Substitutions in a minibinder against a RES domain protein

A phenylalanine offers its aromatic ring from a helix of the target, a RES domain protein, with a leucine and an arginine beside it and loops nearby. The design facing this site is a helical minibinder of 90 residues.

Target sequence: MPTLYRIIRDKYRHEPLSVTGSRLFGGRWNPKGVGVLYATSTPELGLVETLAHAPAIRYEELPTYWVFSLAVPDDIRYYHRNELPDYWQDDTYERTQTWLKDWLNNPDSLGVAVPSVLVPLSYNVILHPAHALFEQIQVVGQEIQPIDRRLWRPVD

Starting binder sequence: SGGTPEENLAQLEELIVDLEEILARQRAGEGVSDQELKEAGEATVHSVAQIDPALAEELIRGVLEAEGQDFLEAFIETLKRIYAREKAKR

Predicted complex (target, then binder):
């Protein structure tokens, strides 16, 4: 079973497999209303993704983050960059959401792995809660994810 | 589920007040980011789920069904309907 990673704020650490955020807001690959679980192939990609979306606040005001290690059944369809539509890095997500629509509506695999726009040699892995194997995902580790001051821009 | 009915109602009311403050900042152009909106929405659903998961599902569905309405306004309006109904049960 491959290990995948999610970084979660302390206030949500009791629900590491929640899809509420992606269901309410959508993401690059899923429309609003269709909840899916986003994980990363490496913990360092998870950190980069977290920092890229972190609020512009003082270092001392950053929330505590946790990194969860997930043991996931090896039923994941990997897409290389040359298999993705040429709009996969677009700033708007309607076309990427439409491109994945058939899998979203009827998942024939537990997950789909797509290159990260932020670190294209690493994968964001999208896991479908309607797939029968989703309930076999196991949290196998959890620990506080430090944000070293050197990784944070000072707030002027 | 997490507390007494009085505590749950007070929590719902506090969530509404907190969201209305964010909405007021947004309307004033005072730097409400998409990330802050996402975090506020997720935190609110999480808090409501601690009271009753069925209420959290109703909240999510109500927001998703309010097409064409501003997200934060739909969220507040849905939460106010839940609050009024839960208060009336007392």
């Amino acid at each position: 079973m491959p290990t995948l990673y999610r970084i979660i704020r302390d206030k949500y650490r009791h629900e590491p497999l929640s899809v509420t955020g992606s269901r309410l807001f959508g993401g690059r690959w899923n429309p609003k209303g269709v909840g899916v679980l986003y994980a990363t192939s490496t913990p360092e990609l998870g950190l980069v993704e977290t920092l890229a979306h972190a609020p512009a606040i003082r270092y001392e005001e950053l929330p505590t983050y946790w990194v969860f290690s997930l043991a996931v059944p090896d039923d994941i369809r990997y897409y290389h960059r040359n298999e993705l539509p040429d709009y996969w890095q677009d700033d708007t997500y309607e076309r990427t959401q439409t491109w994945l629509k058939d899998w979203l509506n009827n998942p024939d695999s537990l997950g789909v792995a797509v290159p990260s726009v932020l670190v294209p040699l690493s994968y964001n892995v999208i896991l479908h809660p309607a797939h029968a194997l989703f309930e076999q995902i196991q949290v196998v580790g959890q620990e506080i994810q430090p944000i070293d001051r050197r990784l944070w821009r000072p707030v002027d | 589920s997490g507390g007494t009915p009085e505590e749950n109602l007070a929590q719902l009311e506090e969530l509404i007040v907190d969201l209305e403050e964010i909405l007021a900042r947004q309307r004033a152009g005072e730097g409400v980011s998409d990330q802050e909106l996402k975090e506020a929405g997720e935190a609110t659903v999480h808090s409501v789920a601690q009271i009753d998961p069925a209420l959290a599902e109703e909240l999510i569905r109500g927001v998703l069904e309010a097409e064409g309405q501003d997200f934060l306004e739909a969220f507040i309006e849905t939460l106010k309907r839940i609050y009024a109904r839960e208060k009336a049960k007392r």

Every structure and every change in binding described here is computed, and none has been checked by experiment. Each candidate is made from the parent sequence, meaning the best design so far, and is compared with it. Substitutions are always in the binder and carry forward only where stated.

Candidate 1 is K38L/F71M. Binder Lys38, on helix 2, and Phe71, on helix 4, both rest against target Phe25. Does this pair hurt binding?

Prediction: Yes, binding suffers. Both new side chains still reach target Phe25, and Leu38 adds target Gly21, but binder His46 leaves target Tyr12. Neither substitution can be blamed alone.

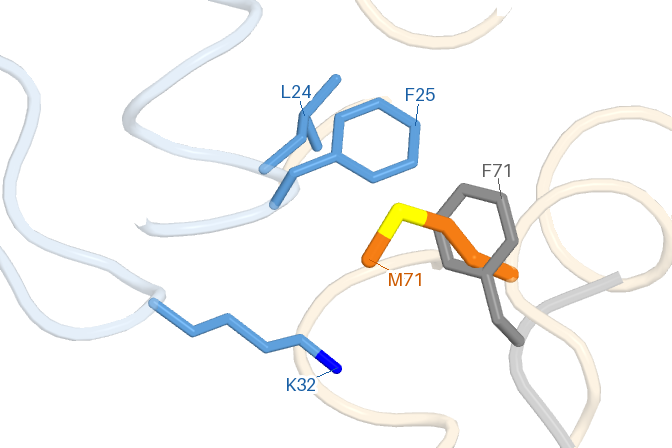
F71M, with the old side chain in gray, the new one in orange and target Leu24, Phe25 and Lys32 in blue. Dashes in these pictures mark polar contacts in a single prediction; the text goes by what most predictions agree on, which may be fewer bonds.

Candidate 2 is L64Q. Binder Leu64, on helix 3, lies against the target loop at Lys32 and Gly33. Does glutamine make this a better binder?

Prediction: No, a far worse one. The binder has no reliably modelled position on the target. A polar amide may be a poor replacement for nonpolar packing here.

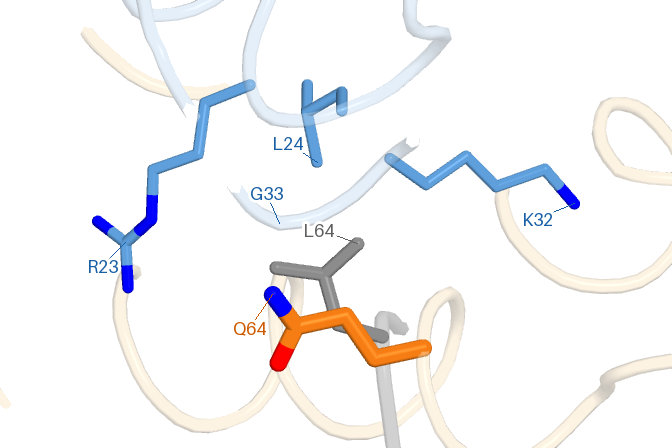
L64Q beside target Arg23, Leu24, Lys32 and Gly33.

Candidate 3, L64I/F71R, changes the same leucine along with the binder ring that meets target Phe25. Where does it land relative to the parent sequence?

Prediction: About on par. Ile64 touches target Arg23 and Gly33, while Arg71 lies along target Phe25 and Lys32 and hydrogen bonds to the Phe25 backbone. The binder shifts, and its Glu57 loses a salt bridge to target Arg23. Gains and losses may cancel.

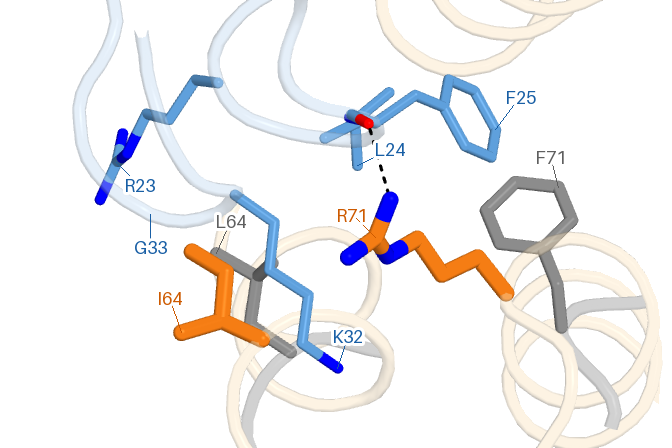
L64I/F71R with target Arg23, Phe25, Lys32 and Gly33.

Candidate 4 is I60A. Binder Ile60, on helix 3, nestles against target Arg23 and Leu24. Should this substitution go forward?

Prediction: No; it seems to undermine binding severely. No dependable arrangement of the complex emerges. Alanine is probably too short to cover the nonpolar surface that isoleucine buries.

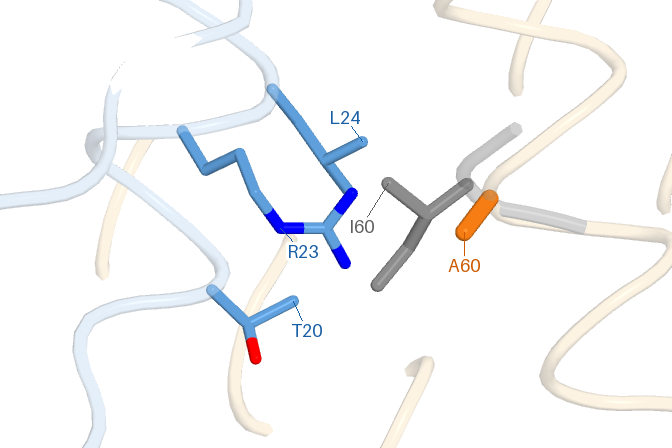
I60A facing target Thr20, Arg23 and Leu24.

Candidate 5, E57L, replaces the helix 3 glutamate that forms a salt bridge with target Arg23. Should we expect it to boost binding?

Prediction: No, expect a steep decline. The binder cannot be placed with confidence. Leucine offers no partner for the arginine's charge, a plausible cost, although candidate 3 loses the same bridge and holds level.

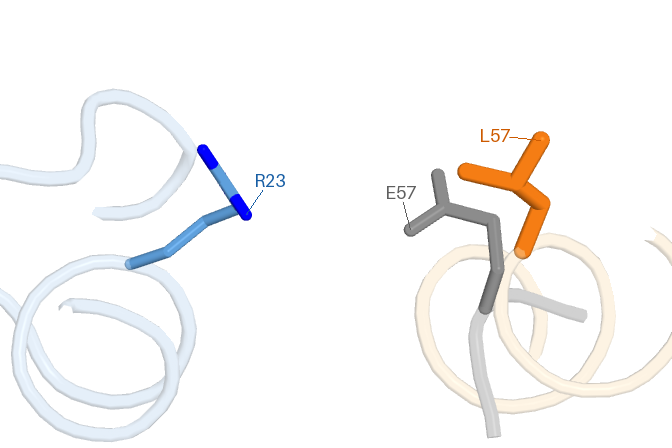
E57L next to target Arg23.

Candidate 6 is K38T/E57K. In the parent sequence, Lys38 touches target Phe25 and Glu57 pairs with target Arg23. Does changing both hurt binding?

Prediction: Yes, binding suffers. The binder shifts, Thr38 meets target Gly21, and Lys57 finds no lasting partner. Binder Ile60 also parts from target Arg23. Repulsion between lysine and that arginine may contribute, but the two substitutions are not separated.

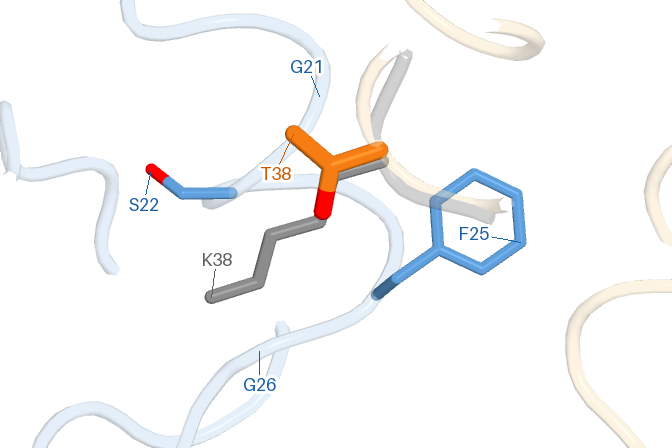
K38T near target Gly21, Ser22, Phe25 and Gly26, with the old binder laid onto the new pose.

Candidate 7, F71P, alters only the helix 4 residue whose ring leans on target Phe25. Does proline make this a better binder?

Prediction: Yes, it does. Pro71 touches target Phe25 and Lys32, and the binder resettles. Its Ser33 reaches target His53, its Asp34 hydrogen bonds to target Tyr93, and its Leu37 takes over from Lys38 against target Phe25. The compact ring may allow a better overall fit. F71P joins the parent sequence.

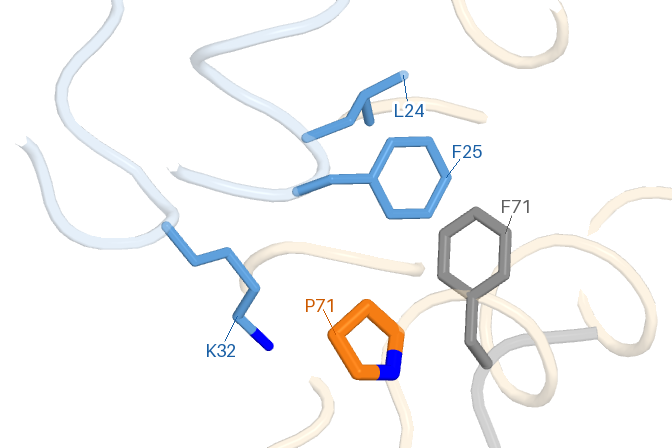
F71P beside target Leu24, Phe25 and Lys32.

Candidate 8 is V45L. Binder Val45, on helix 2, sits against target Thr20. Where does this variant land relative to the parent sequence?

Prediction: Far below it. Leu45 still meets target Thr20, but binder Ile60 loses target Leu24, and binder Asp34 loses its bond to target Tyr93. The longer side chain may wedge the surfaces apart.

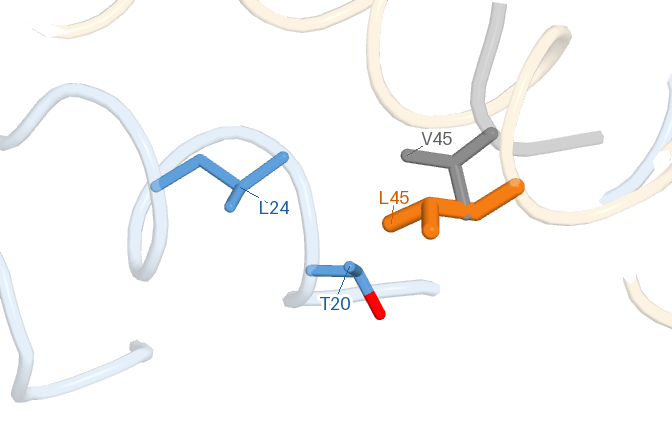
V45L with target Thr20 and Leu24.

Candidate 9 is E42D. Binder Glu42, on helix 2, hydrogen bonds to target Ser18 and the backbone of Thr20 and Gly21, and lies near target Glu15. Should this substitution go forward?

Prediction: Yes; it seems to boost binding. Asp42 keeps those hydrogen bonds, and binder Glu39 gains one to the backbone of target Arg9. The shorter acid no longer sits close to target Glu15, which probably eases repulsion between negative charges. E42D is carried forward.

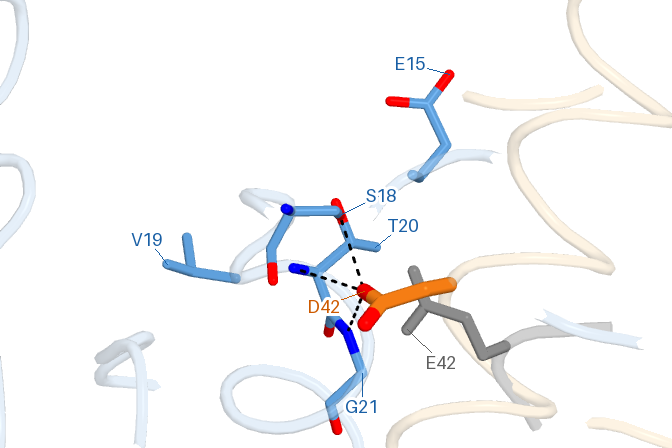
E42D among target Glu15, Ser18, Thr20 and Gly21.

Candidate 10 is L37G/V63G. Binder Leu37, on helix 2, contacts target Phe25. Binder Val63, on helix 3, touches target Leu24 and hydrogen bonds through its backbone to target Lys32. Should we expect a boost?

Prediction: No, expect a decline. The glycines only graze those partners, and binder Ala66 loses its backbone bond to target Lys32. Lost packing and more flexible helices could both contribute.

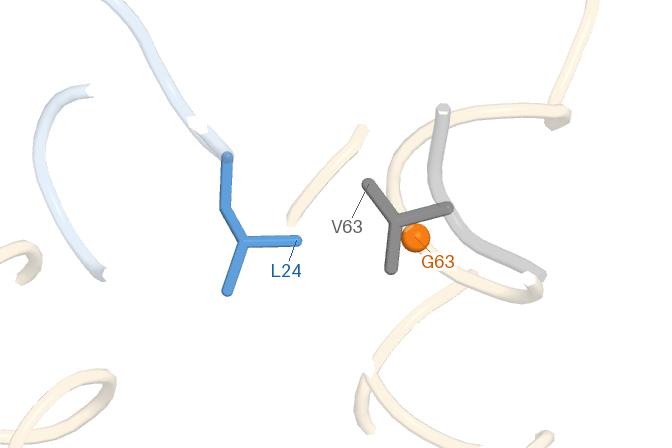
V63G opposite target Leu24.

Candidate 11, V63F, puts a ring in place of the valine beside target Leu24 and Lys32. Does it hurt binding?

Prediction: Yes, binding suffers badly. Phe63 contacts target Leu24 and Phe25 but loses the backbone bond to Lys32. Binder helix 2 also gives up contacts with target Arg9, Tyr12 and Tyr38, suggesting that the bulk disturbs the wider fit.

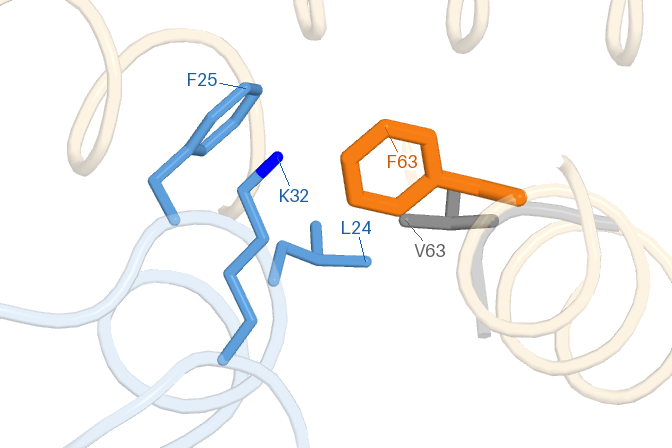
V63F with target Leu24, Phe25 and Lys32.

Candidate 12, V63Y, exchanges that same valine, next to target Leu24 and Lys32, for tyrosine. Does it make a better binder?

Prediction: No, a much worse one. Tyr63 touches both partners and hydrogen bonds to the backbone of target Leu24, but bonds to target Lys32, Arg9 and Tyr93 disappear. Both aromatic residues appear too large for this position.

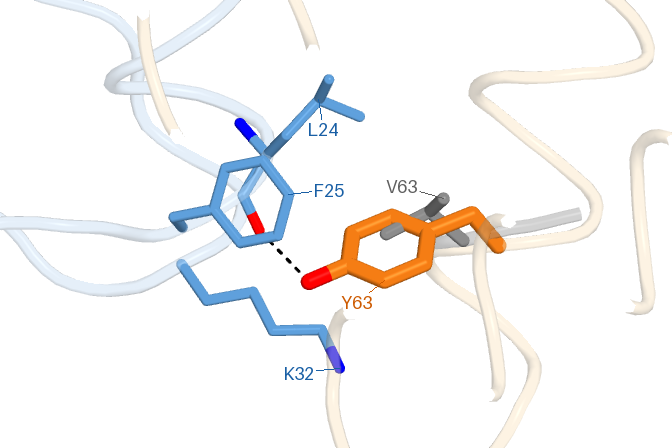
V63Y with target Leu24, Phe25 and Lys32.

Candidate 13 is A66Q. Ala66 lies in a binder loop, where its backbone hydrogen bonds to target Lys32. Where does this variant land against the parent sequence?

Prediction: On par. Gln66 keeps the bond, with some contacts traded elsewhere. An interaction made by the backbone probably depends little on the side chain.

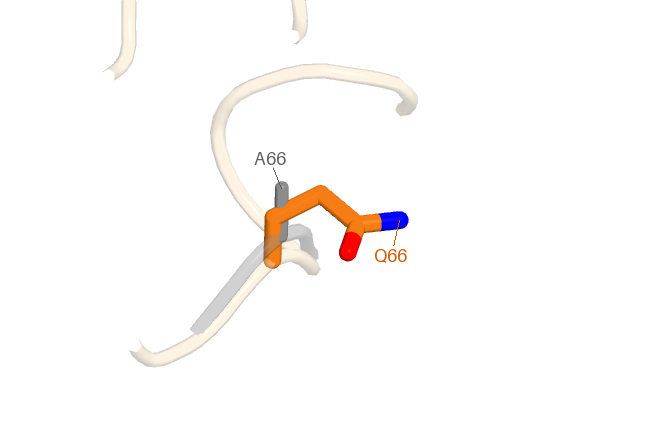
A66Q, with no target residue near enough to be drawn.

Candidate 14 is A40Y. Binder Ala40, on helix 2, lies against target Tyr12. Should this substitution go forward?

Prediction: No; it seems to undermine binding. Tyr40 stays against target Tyr12 and adds a hydrogen bond to it, so the contacts do not explain the decline. The large ring may be awkward to accommodate.

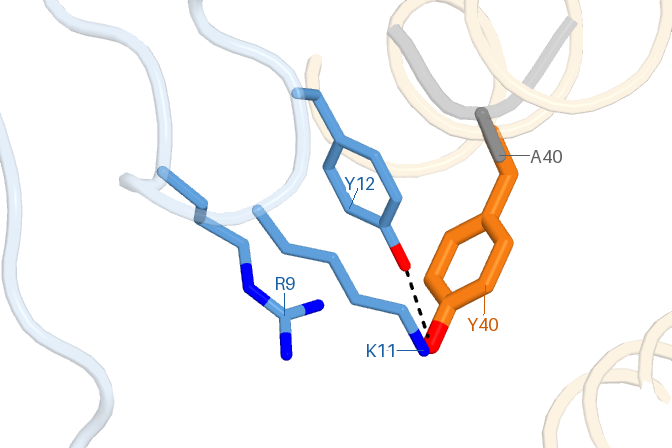
A40Y near target Arg9, Lys11 and Tyr12.

Candidate 15 is E39I/A66D. Binder Glu39, on helix 2, touches target Ile8 and Tyr12 and bonds to the Arg9 backbone, while binder Ala66 bonds to target Lys32. Should we expect a boost?

Prediction: No, expect little change. Ile39 keeps the packing without the hydrogen bond, and Asp66 keeps its backbone bond. Target Arg9 loses a salt bridge to binder Glu36 but also escapes the like charge of binder Arg25, perhaps an even trade.

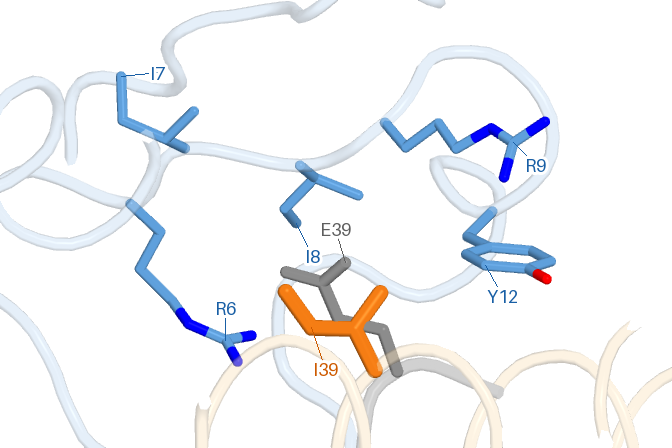
E39I alongside target Ile7, Ile8, Arg9 and Tyr12.

Candidate 16 is L72F. Binder Leu72, on helix 4, presses against target Phe25. Does the exchange hurt binding?

Prediction: No, it is essentially neutral. Phe72 meets the same target ring, and other contacts hold. Either hydrophobic side chain seems to serve.

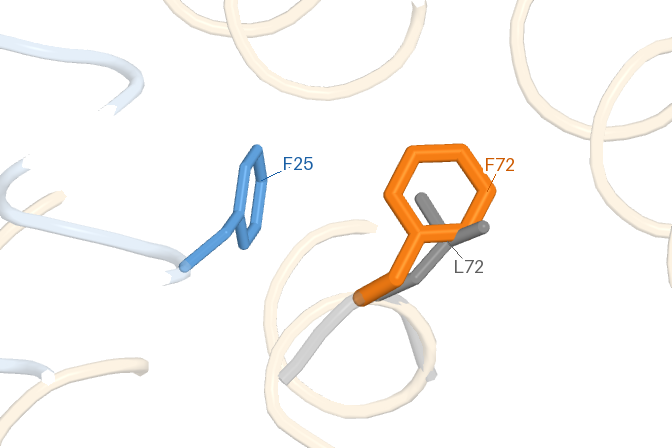
L72F beside target Phe25.

Candidate 17 is K38H/E39Q. Binder Lys38 now lies against target Gly21, Ser22 and Tyr38, while binder Glu39 touches target Ile8 and Tyr12 and bonds to the Arg9 backbone. Does the pair make a better binder?

Prediction: Yes, it does. Those contacts remain, while His38 adds a hydrogen bond to the backbone of target Gly26 and Gln39 adds one to that of target Ile7. Binder Asp18 also gains a bond to target Tyr12. An amide can both donate and accept hydrogen bonds, which may suit the target strand, though neither substitution is tested alone. Both enter the parent sequence.

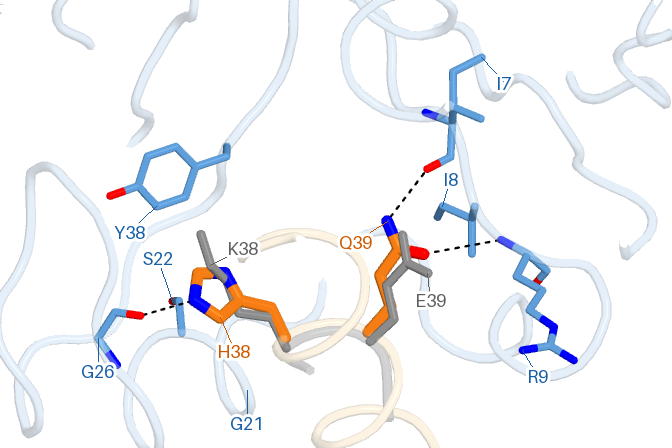
K38H/E39Q with target Ile7, Ile8, Arg9, Gly21, Ser22, Gly26 and Tyr38.

Candidate 18, H38Q, replaces the histidine that touches target Gly21, Ser22 and Tyr38 and bonds to the Gly26 backbone. Where does it land relative to the parent sequence?

Prediction: About level. Gln38 loses target Tyr38, and some contacts elsewhere lapse, but it keeps target Gly21, Ser22 and the bond to Gly26. Donating that bond may matter more than having a ring. His38 stays.

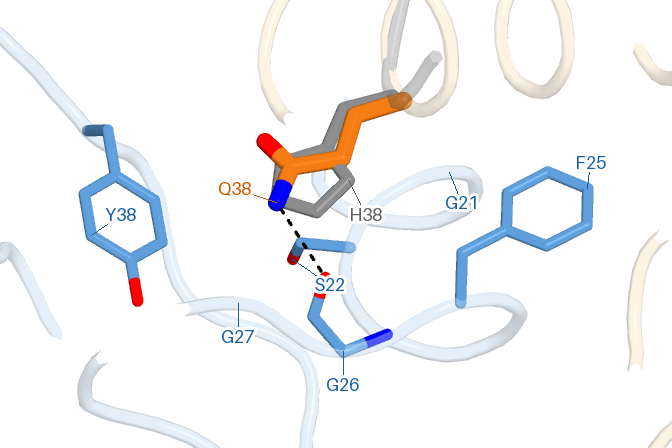
H38Q among target Gly21, Ser22, Gly26 and Tyr38.

The best design overall is candidate 17, which carries K38H/E39Q/E42D/F71P and is predicted to bind far better than the start.

Final binder sequence: SGGTPEENLAQLEELIVDLEEILARQRAGEGVSDQELHQAGDATVHSVAQIDPALAEELIRGVLEAEGQDPLEAFIETLKRIYAREKAKR

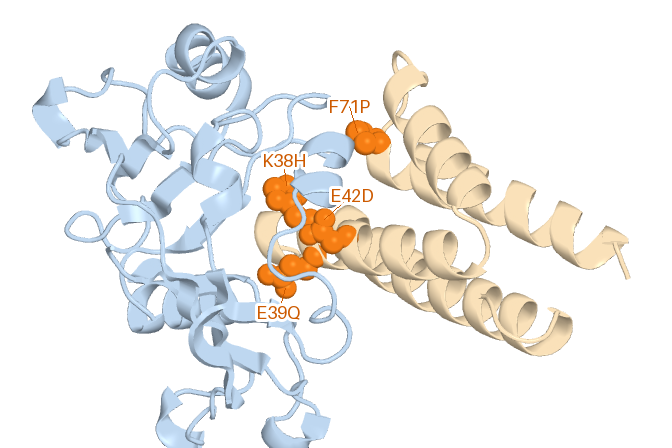
The whole final complex, with the target in pale blue, the binder in pale orange and side chains that differ from the start as orange spheres.

Against this target, the predictions favor a binder whose helix 2 makes hydrogen bonds to exposed backbone. Aspartate at binder position 42 engages target Ser18, Thr20 and Gly21 while staying clear of Glu15. Histidine or glutamine at binder position 38, together with glutamine at 39, reaches the target backbone at Gly26 and along the Ile7 strand.

They also favor closely fitted nonpolar side chains over target Thr20, Leu24 and Phe25 and beside Lys32. On the binder, that means valine at 45 and 63, isoleucine at 60, an aliphatic residue such as leucine at 64, and proline at 71, with Leu37 and Phe75 completing the cover. Binder position 72 accepts leucine or phenylalanine, and position 66 tolerates polar replacements.

The changes to avoid, by these predictions, are extra bulk at binder positions 40, 45 and 63, trimming 60 to alanine or both 37 and 63 to glycine, and a polar amide at 64. Binder Glu57 is also best kept, although its salt bridge is not among the final modelled contacts.